Researcher: The target, a DUF1904 family protein from Aerococcaceae, offers a helical surface where hydrophobic patches lie among charges of both signs. A binder has to cover the patches while accommodating the charges.

Target: MILVPQLIFKGVKAEEVAQLSASLPTELSRLTDTPEDYFTFELVTSLFFNQGNQVAMYPLIEIKQFNRGLTVEQAMAKLIQAAICELGYQECEVYFTHIDKENYYE

Starting minibinder, 93 residues: GKKIKIIEFGNYLFLKIEGEDEKGEYDFTAYTIQSQKSKKDKNVYNAILLLRKKGEQYVALIDFNVKTLEYKMVIIGKLEEVDVEKLAKKIFN

Folding the sequences together gives this model.
Amino acid sequence: MILVPQLIFKGVKAEEVAQLSASLPTELSRLTDTPEDYFTFELVTSLFFNQGNQVAMYPLIEIKQFNRGLTVEQAMAKLIQAAICELGYQECEVYFTHIDKENYYE
Amino acid sequence: GKKIKIIEFGNYLFLKIEGEDEKGEYDFTAYTIQSQKSKKDKNVYNAILLLRKKGEQYVALIDFNVKTLEYKMVIIGKLEEVDVEKLAKKIFN
């Protein structure tokens, strides 16, 4: 069974991740039939560069989880994109990294 | 009643719809999976929704008018019984 969806944020602020960690689990739990406390929220501080210059980055969110199928994952991505948009960002990229069950130890 | 959250970005419409039963208790929640602005009416979006009701997941279609807030929603079937990619090709072609 699915045990730990991990949401990894880049290009946003720590206070924003804190806010999202309070609101998103309810909606994600409804979409995935996964307990709210299984969702983890991580901010990764990153520097971005383009052609020799440090540049700003748009919000980039990686979701590490077991494969939940295309339809459910599309709904998760759109929910997250909408939440980021509500914070005032004009764009948000979301992608999934699927964990191999044989490589997961709890 | 129903609570509706609407967020437009680009040609995409995010919808979250929460419905109540006759007793005013939680009945279902629906979320946009895919959407496209209608070619016939710029105020209308056609969308496919993932809907959760009584522990089951369904696929639904909606035509939603962002100006009038009027909509028509039809449940197509349970998630495991609907080929969402094939449905999207028919609806958004």

Modeller: All the structures and binding effects here come from computation, not experiment. The binder lays its strands across the target's helices. Each round compares replacements in the binder with the baseline, the best design so far.

Researcher: Which way does Phe14→Lys move binding?

Modeller: Predicted binding deteriorates. Phe14, on strand 2, rests against target Lys78, Leu79 and Ala82, and the variant has no reliable pose. Lysine probably sacrifices hydrophobic packing while bringing positive charge near Lys78.

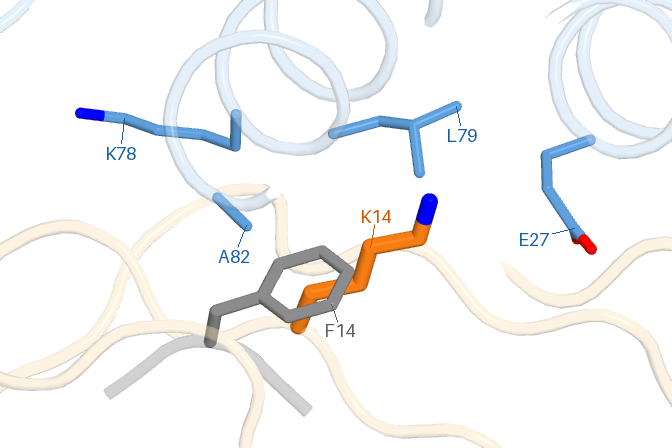
Phe14→Lys overlaid on the earlier pose near target Glu27, Lys78, Leu79 and Ala82, with the old side chain gray, the new orange and target residues blue. Each close-up shows one of several predicted models, with close polar atoms joined by dashes; only those that persist from model to model count as bonds in the text.

Researcher: Is binding preserved with Ile7→Glu?

Modeller: No, it's predicted to fall, with no convincing complex. Ile7, on strand 1, covers target Ala82, Cys85 and Glu86. A carboxylate would be costly to bury there and could repel Glu86.

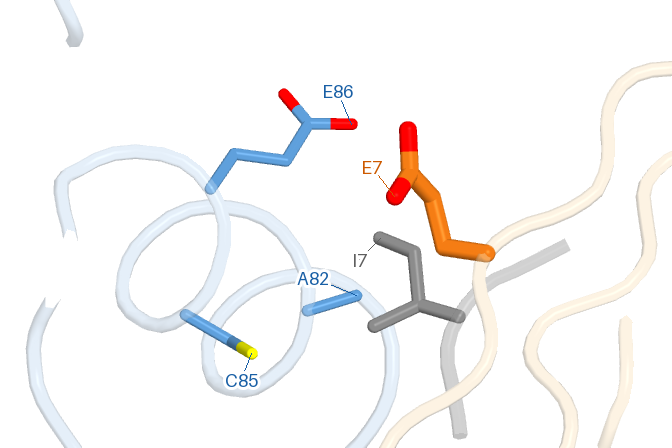
Ile7→Glu beside target Ala82, Cys85 and Glu86.

Researcher: Would Val84→Ser + Glu85→Ile bind weaker or stronger?

Modeller: Probably neither; the predictions are roughly equal, so the baseline stays. On the binder's helix, Ser84 trades valine's packing for a hydrogen bond to target Thr71, while Ile85 meets target Leu70 as glutamate did.

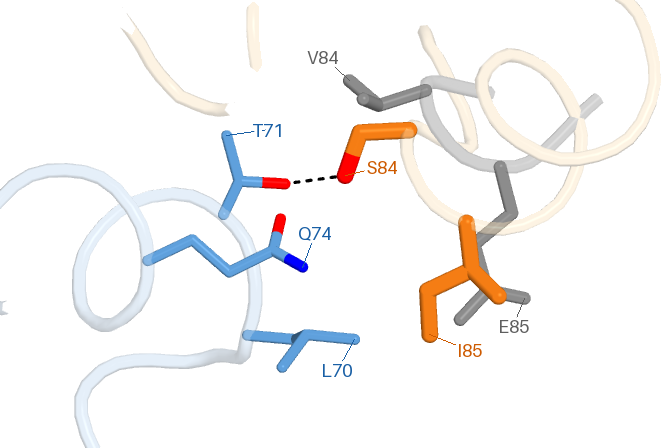
Val84→Ser + Glu85→Ile near target Leu70, Thr71 and Gln74.

Researcher: What would you call Thr29→Ser + Val84→Ile, a stronger or weaker binder?

Modeller: Weaker, as modelled, and its placement is uncertain. Thr29, on strand 3, only grazes target Arg30, and Val84 sits against target Thr71. Those contacts don't explain why such conservative replacements hurt.

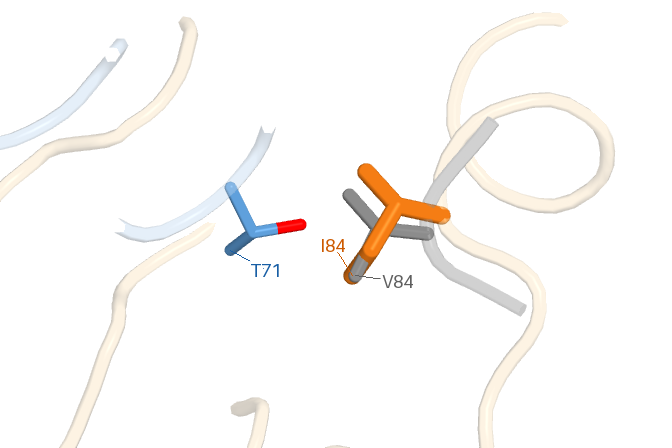
Val84→Ile beside target Thr71.

Researcher: Does Phe9→Lys + Ile33→Asn tighten or loosen binding?

Modeller: It loosens it, by the look of the prediction, leaving no dependable pose. Phe9, on strand 1, lies against target Cys85, and Ile33, on strand 3, against target Thr71 and Gln74. Either polar replacement could undermine that packing.

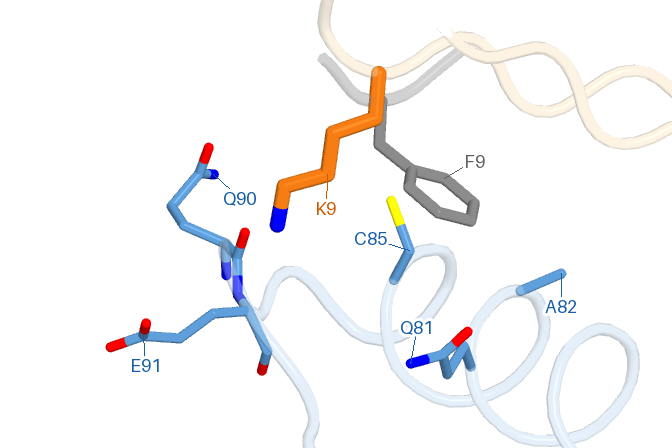
Phe9→Lys overlaid on the earlier pose near target Gln81, Ala82, Cys85, Gln90 and Glu91.

Researcher: What direction does binding take with Lys5→Glu + Gln34→Lys?

Modeller: Downward, in the model, with no settled complex. Lys5, on strand 1, forms a salt bridge with target Glu86, whereas Gln34, on strand 3, just brushes target Gln74. Reversing the charge at 5 is the likelier cause, though it isn't tested alone.

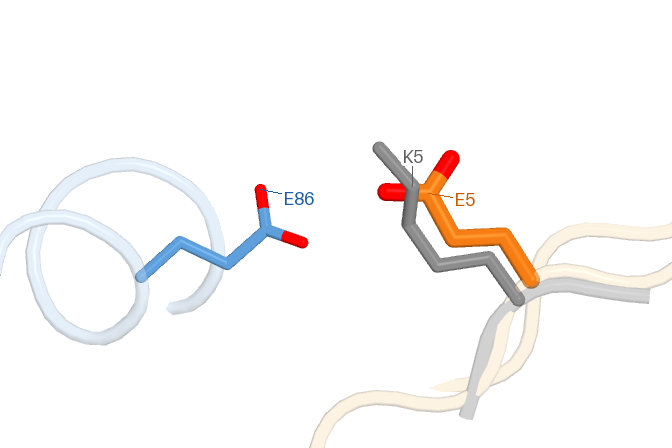
Lys5→Glu beside target Glu86.

Researcher: Does binding hold up with Tyr31→Arg + Leu50→Phe?

Modeller: No, predicted binding is reduced and the pose is unreliable. Tyr31, on strand 3, hydrogen-bonds to target Glu27 and covers target Leu31 and Leu79. Leu50, on strand 4, fits against target Val72 and Ala75. Arginine may bury a charge, or phenylalanine may crowd its neighbours.

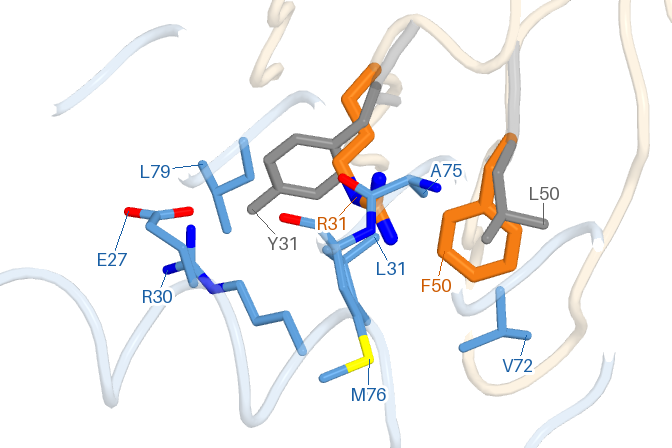
Tyr31→Arg + Leu50→Phe overlaid on the earlier pose near target Glu27, Arg30, Leu31, Val72, Ala75, Met76 and Leu79.

Researcher: Would Gln57→Glu + Glu85→Leu be weaker than the baseline, or stronger?

Modeller: Weaker is the prediction, without a trustworthy pose. Gln57, on strand 5, hydrogen-bonds to the backbone of target Leu31, and Glu85 contacts target Leu70. Since isoleucine was tolerated at 85 alongside Ser84, I suspect the new charge at 57, beside a hydrophobic patch.

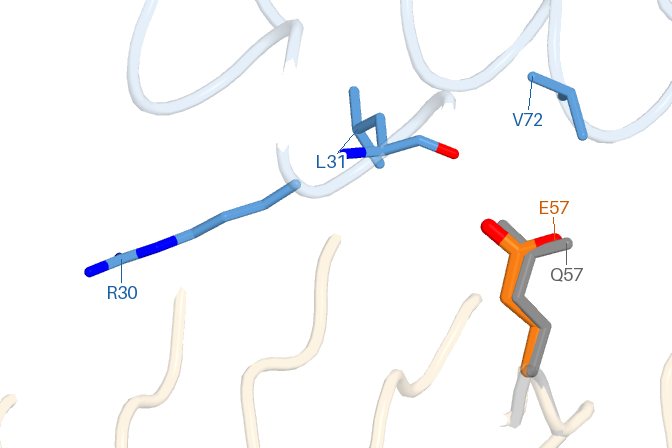
Gln57→Glu overlaid on the earlier pose near target Arg30, Leu31 and Val72.

Researcher: Does Tyr31→Thr make a stronger or weaker binder?

Modeller: A weaker one, computationally, with no clear docking position. Threonine keeps a hydroxyl but is probably too short to reach target Glu27 or cover target Leu31 and Leu79 as the ring does.

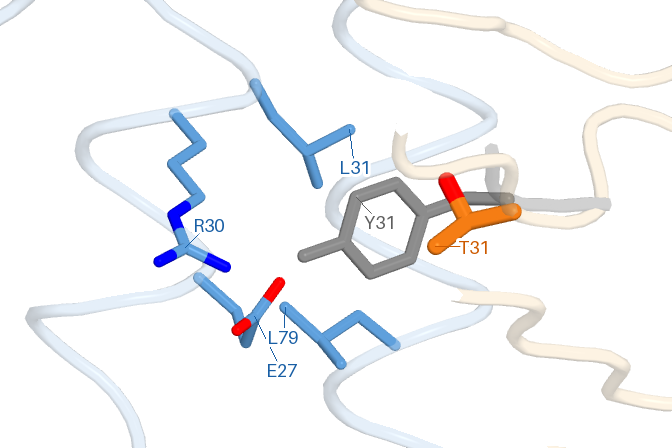
Tyr31→Thr near target Glu27, Arg30, Leu31 and Leu79.

Researcher: With Tyr12→Glu, is binding tightened or loosened?

Modeller: Tightened, going by the prediction, and this becomes the baseline. On strand 2, tyrosine merely leaned on target Lys78, whereas glutamate forms a salt bridge with it. That pairing apparently outweighs the loss of binder Ile7's contact with target Cys85.

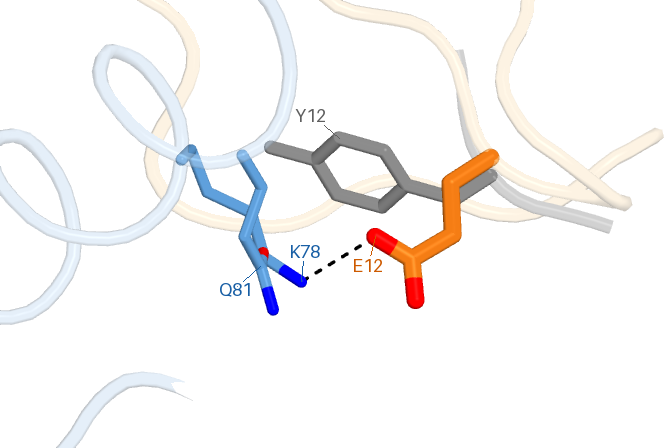
Tyr12→Glu near target Lys78 and Gln81.

Researcher: Which way does Glu85→Leu alone shift binding?

Modeller: No real shift is predicted, so it isn't kept. Both side chains only skim target Leu70, leaving a hydrophobic residue little to gain. That supports suspecting Glu57 earlier, although the baseline has since changed.

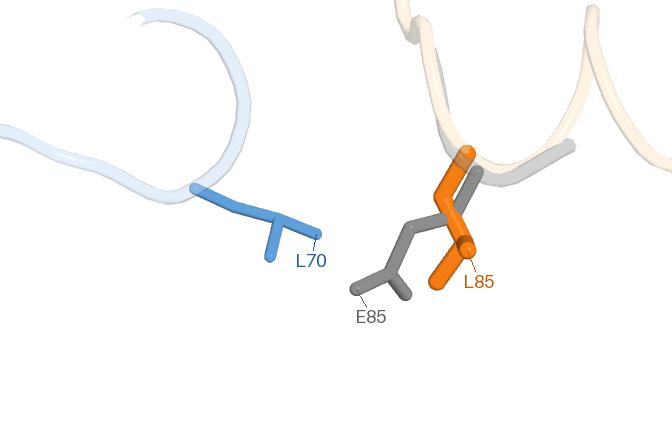
Glu85→Leu beside target Leu70.

Researcher: Is binding preserved with Thr32→Trp?

Modeller: No, it's expected to drop, and no firm pose emerges. Thr32, on strand 3, makes only glancing contact with target Ala75 and Lys78. A bulky indole might disturb the binder's own packing, but the contacts don't settle it.

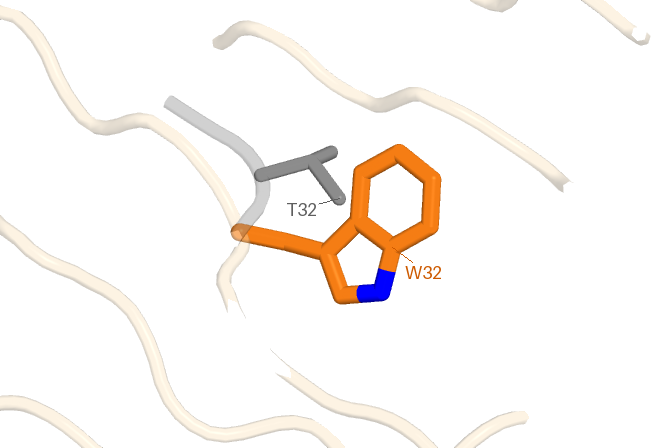
Thr32→Trp, with no target residue close enough to be drawn.

Researcher: Would Phe9→Ile + Glu85→Gln bind weaker or stronger?

Modeller: Stronger, the model suggests, and both are carried forward. In the baseline, Phe9 touches target Gln81, Cys85 and Glu91; Ile9 settles on target Ala82 and Cys85, perhaps a neater hydrophobic fit. Gln85 sits more closely against target Leu70, and binder Tyr31 gains packing with target Glu27. Neither replacement can take sole credit.

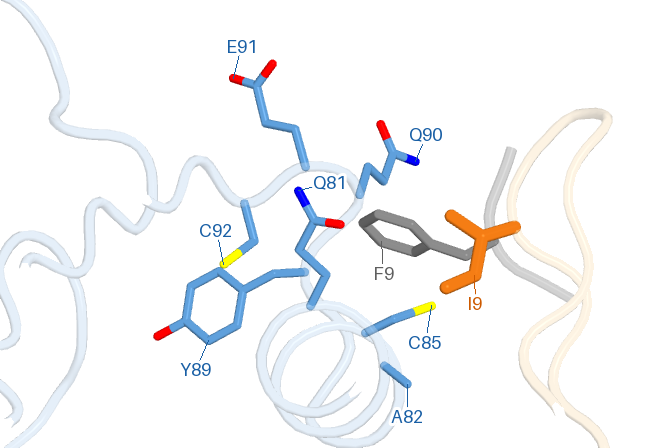
Phe9→Ile near target Gln81, Ala82, Cys85, Tyr89, Gln90, Glu91 and Cys92.

Researcher: Would you call Lys39→Glu + Gln57→Leu a stronger or weaker binder?

Modeller: Much stronger, as predicted, making it the new baseline. Loop position 39 has no persistent target contact either way. Leu57 gives up glutamine's backbone hydrogen bond and only lightly meets target Leu31 and Val72. Elsewhere, binder Thr29 and Tyr31 gain hydrogen bonds to target Arg30, and Tyr31 also packs against it. The gain may come from that reseating, but which replacement drives it is unresolved.

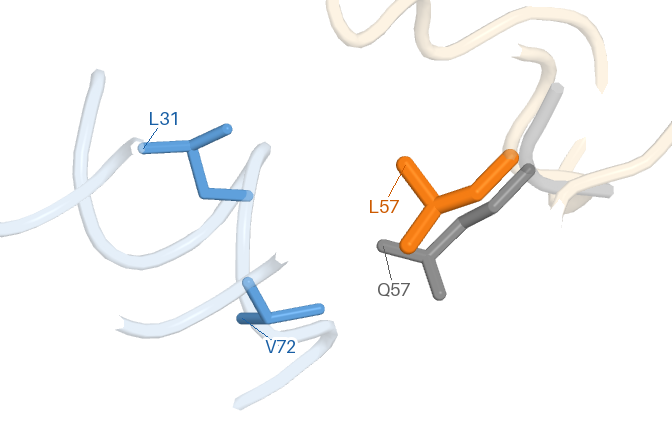
Gln57→Leu near target Leu31 and Val72.

Researcher: Does Tyr31→Ile tighten or loosen binding?

Modeller: The model has it loosened. Isoleucine packs against target Leu31 and Leu79 but cannot make tyrosine's hydrogen bonds to target Glu27 and Arg30. Binder Thr29 also loses its hold on Arg30. New contacts, including a salt bridge from binder Glu18 to Arg30, don't appear to compensate. The site seems to need both ring and hydroxyl.

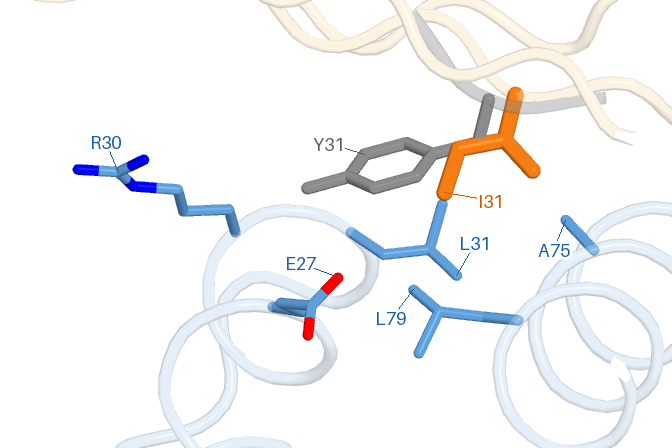
Tyr31→Ile near target Glu27, Arg30, Leu31, Ala75 and Leu79.

Researcher: In which direction does Glu12→Gln + Gln85→Lys take binding?

Modeller: Predicted binding deteriorates sharply, with no credible pose. Neutral Gln12 cannot keep the salt bridge to target Lys78, and Lys85 puts a charge where glutamine met target Leu70. Both make the binder more positive, and their effects can't be separated.

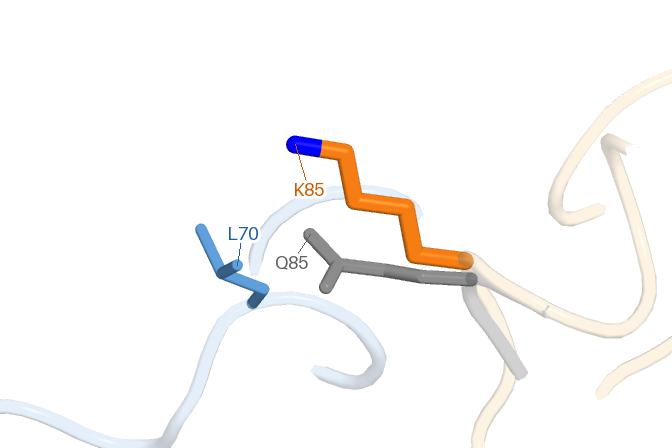
Gln85→Lys overlaid on the earlier pose beside target Leu70.

Researcher: Is binding preserved with Glu18→Arg + Gln34→Arg?

Modeller: No, a large loss is predicted. On strand 2, Glu18 only grazed target Arg30, but Arg18 brings a like charge close, and binder Thr29 and Tyr31 lose their hydrogen bonds to it. Position 34 still just brushes target Gln74, so repulsion at 18 is the more plausible explanation.

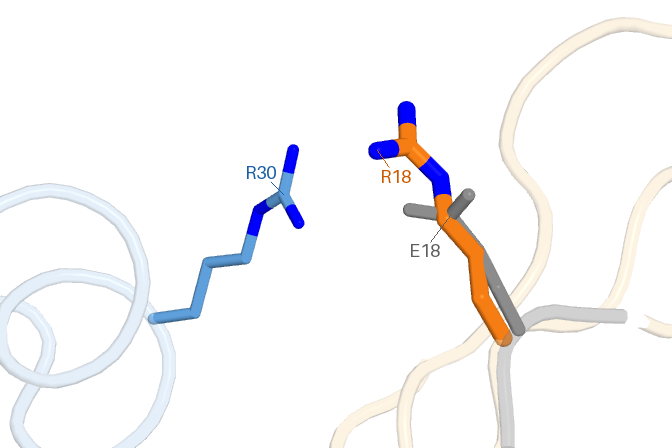
Glu18→Arg beside target Arg30.

Researcher: Which design is best overall?

Modeller: The one carrying Phe9→Ile + Tyr12→Glu + Lys39→Glu + Gln57→Leu + Glu85→Gln. It is predicted to bind far better than the starting design, with a confidently modelled interface.

Final sequence: GKKIKIIEIGNELFLKIEGEDEKGEYDFTAYTIQSQKSEKDKNVYNAILLLRKKGELYVALIDFNVKTLEYKMVIIGKLEEVDVQKLAKKIFN

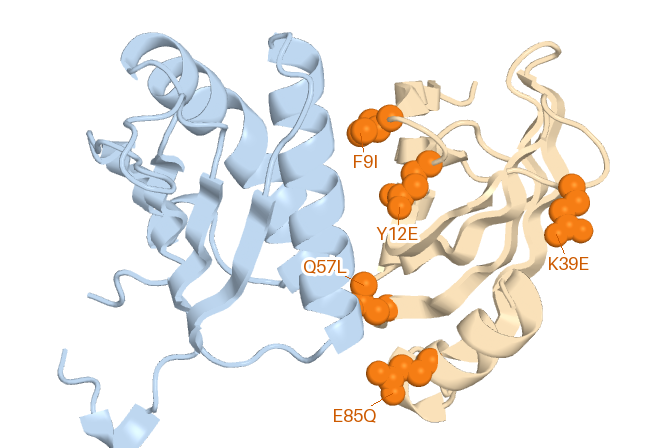
The final complex, with the target pale blue, the binder pale orange and side chains that differ from the start as orange spheres.

Researcher: What does this target want from a binder?

Modeller: The predictions favor hydrophobic side chains at binder positions 7, 9 and 14, over the target helix bearing Leu79, Ala82 and Cys85, and at 33 and 50, near target Thr71 to Ala75. Around them, they favor complementary charges: binder Lys5, Glu12 and Lys16 facing target Glu86, Lys78 and Glu27, respectively.

They also favor tyrosine at binder position 31, packing on target Leu31 while hydrogen-bonding to target Glu27 and Arg30, with binder Tyr26, Thr29 and Arg52 also engaging Arg30. Leu57 and Glu39 are supported only as a pair, and position 85 is fairly tolerant. The modelled losses argue against charges on the hydrophobic patches, positive charge near target Arg30 or Lys78, smaller side chains at binder 31, and tryptophan at binder 32.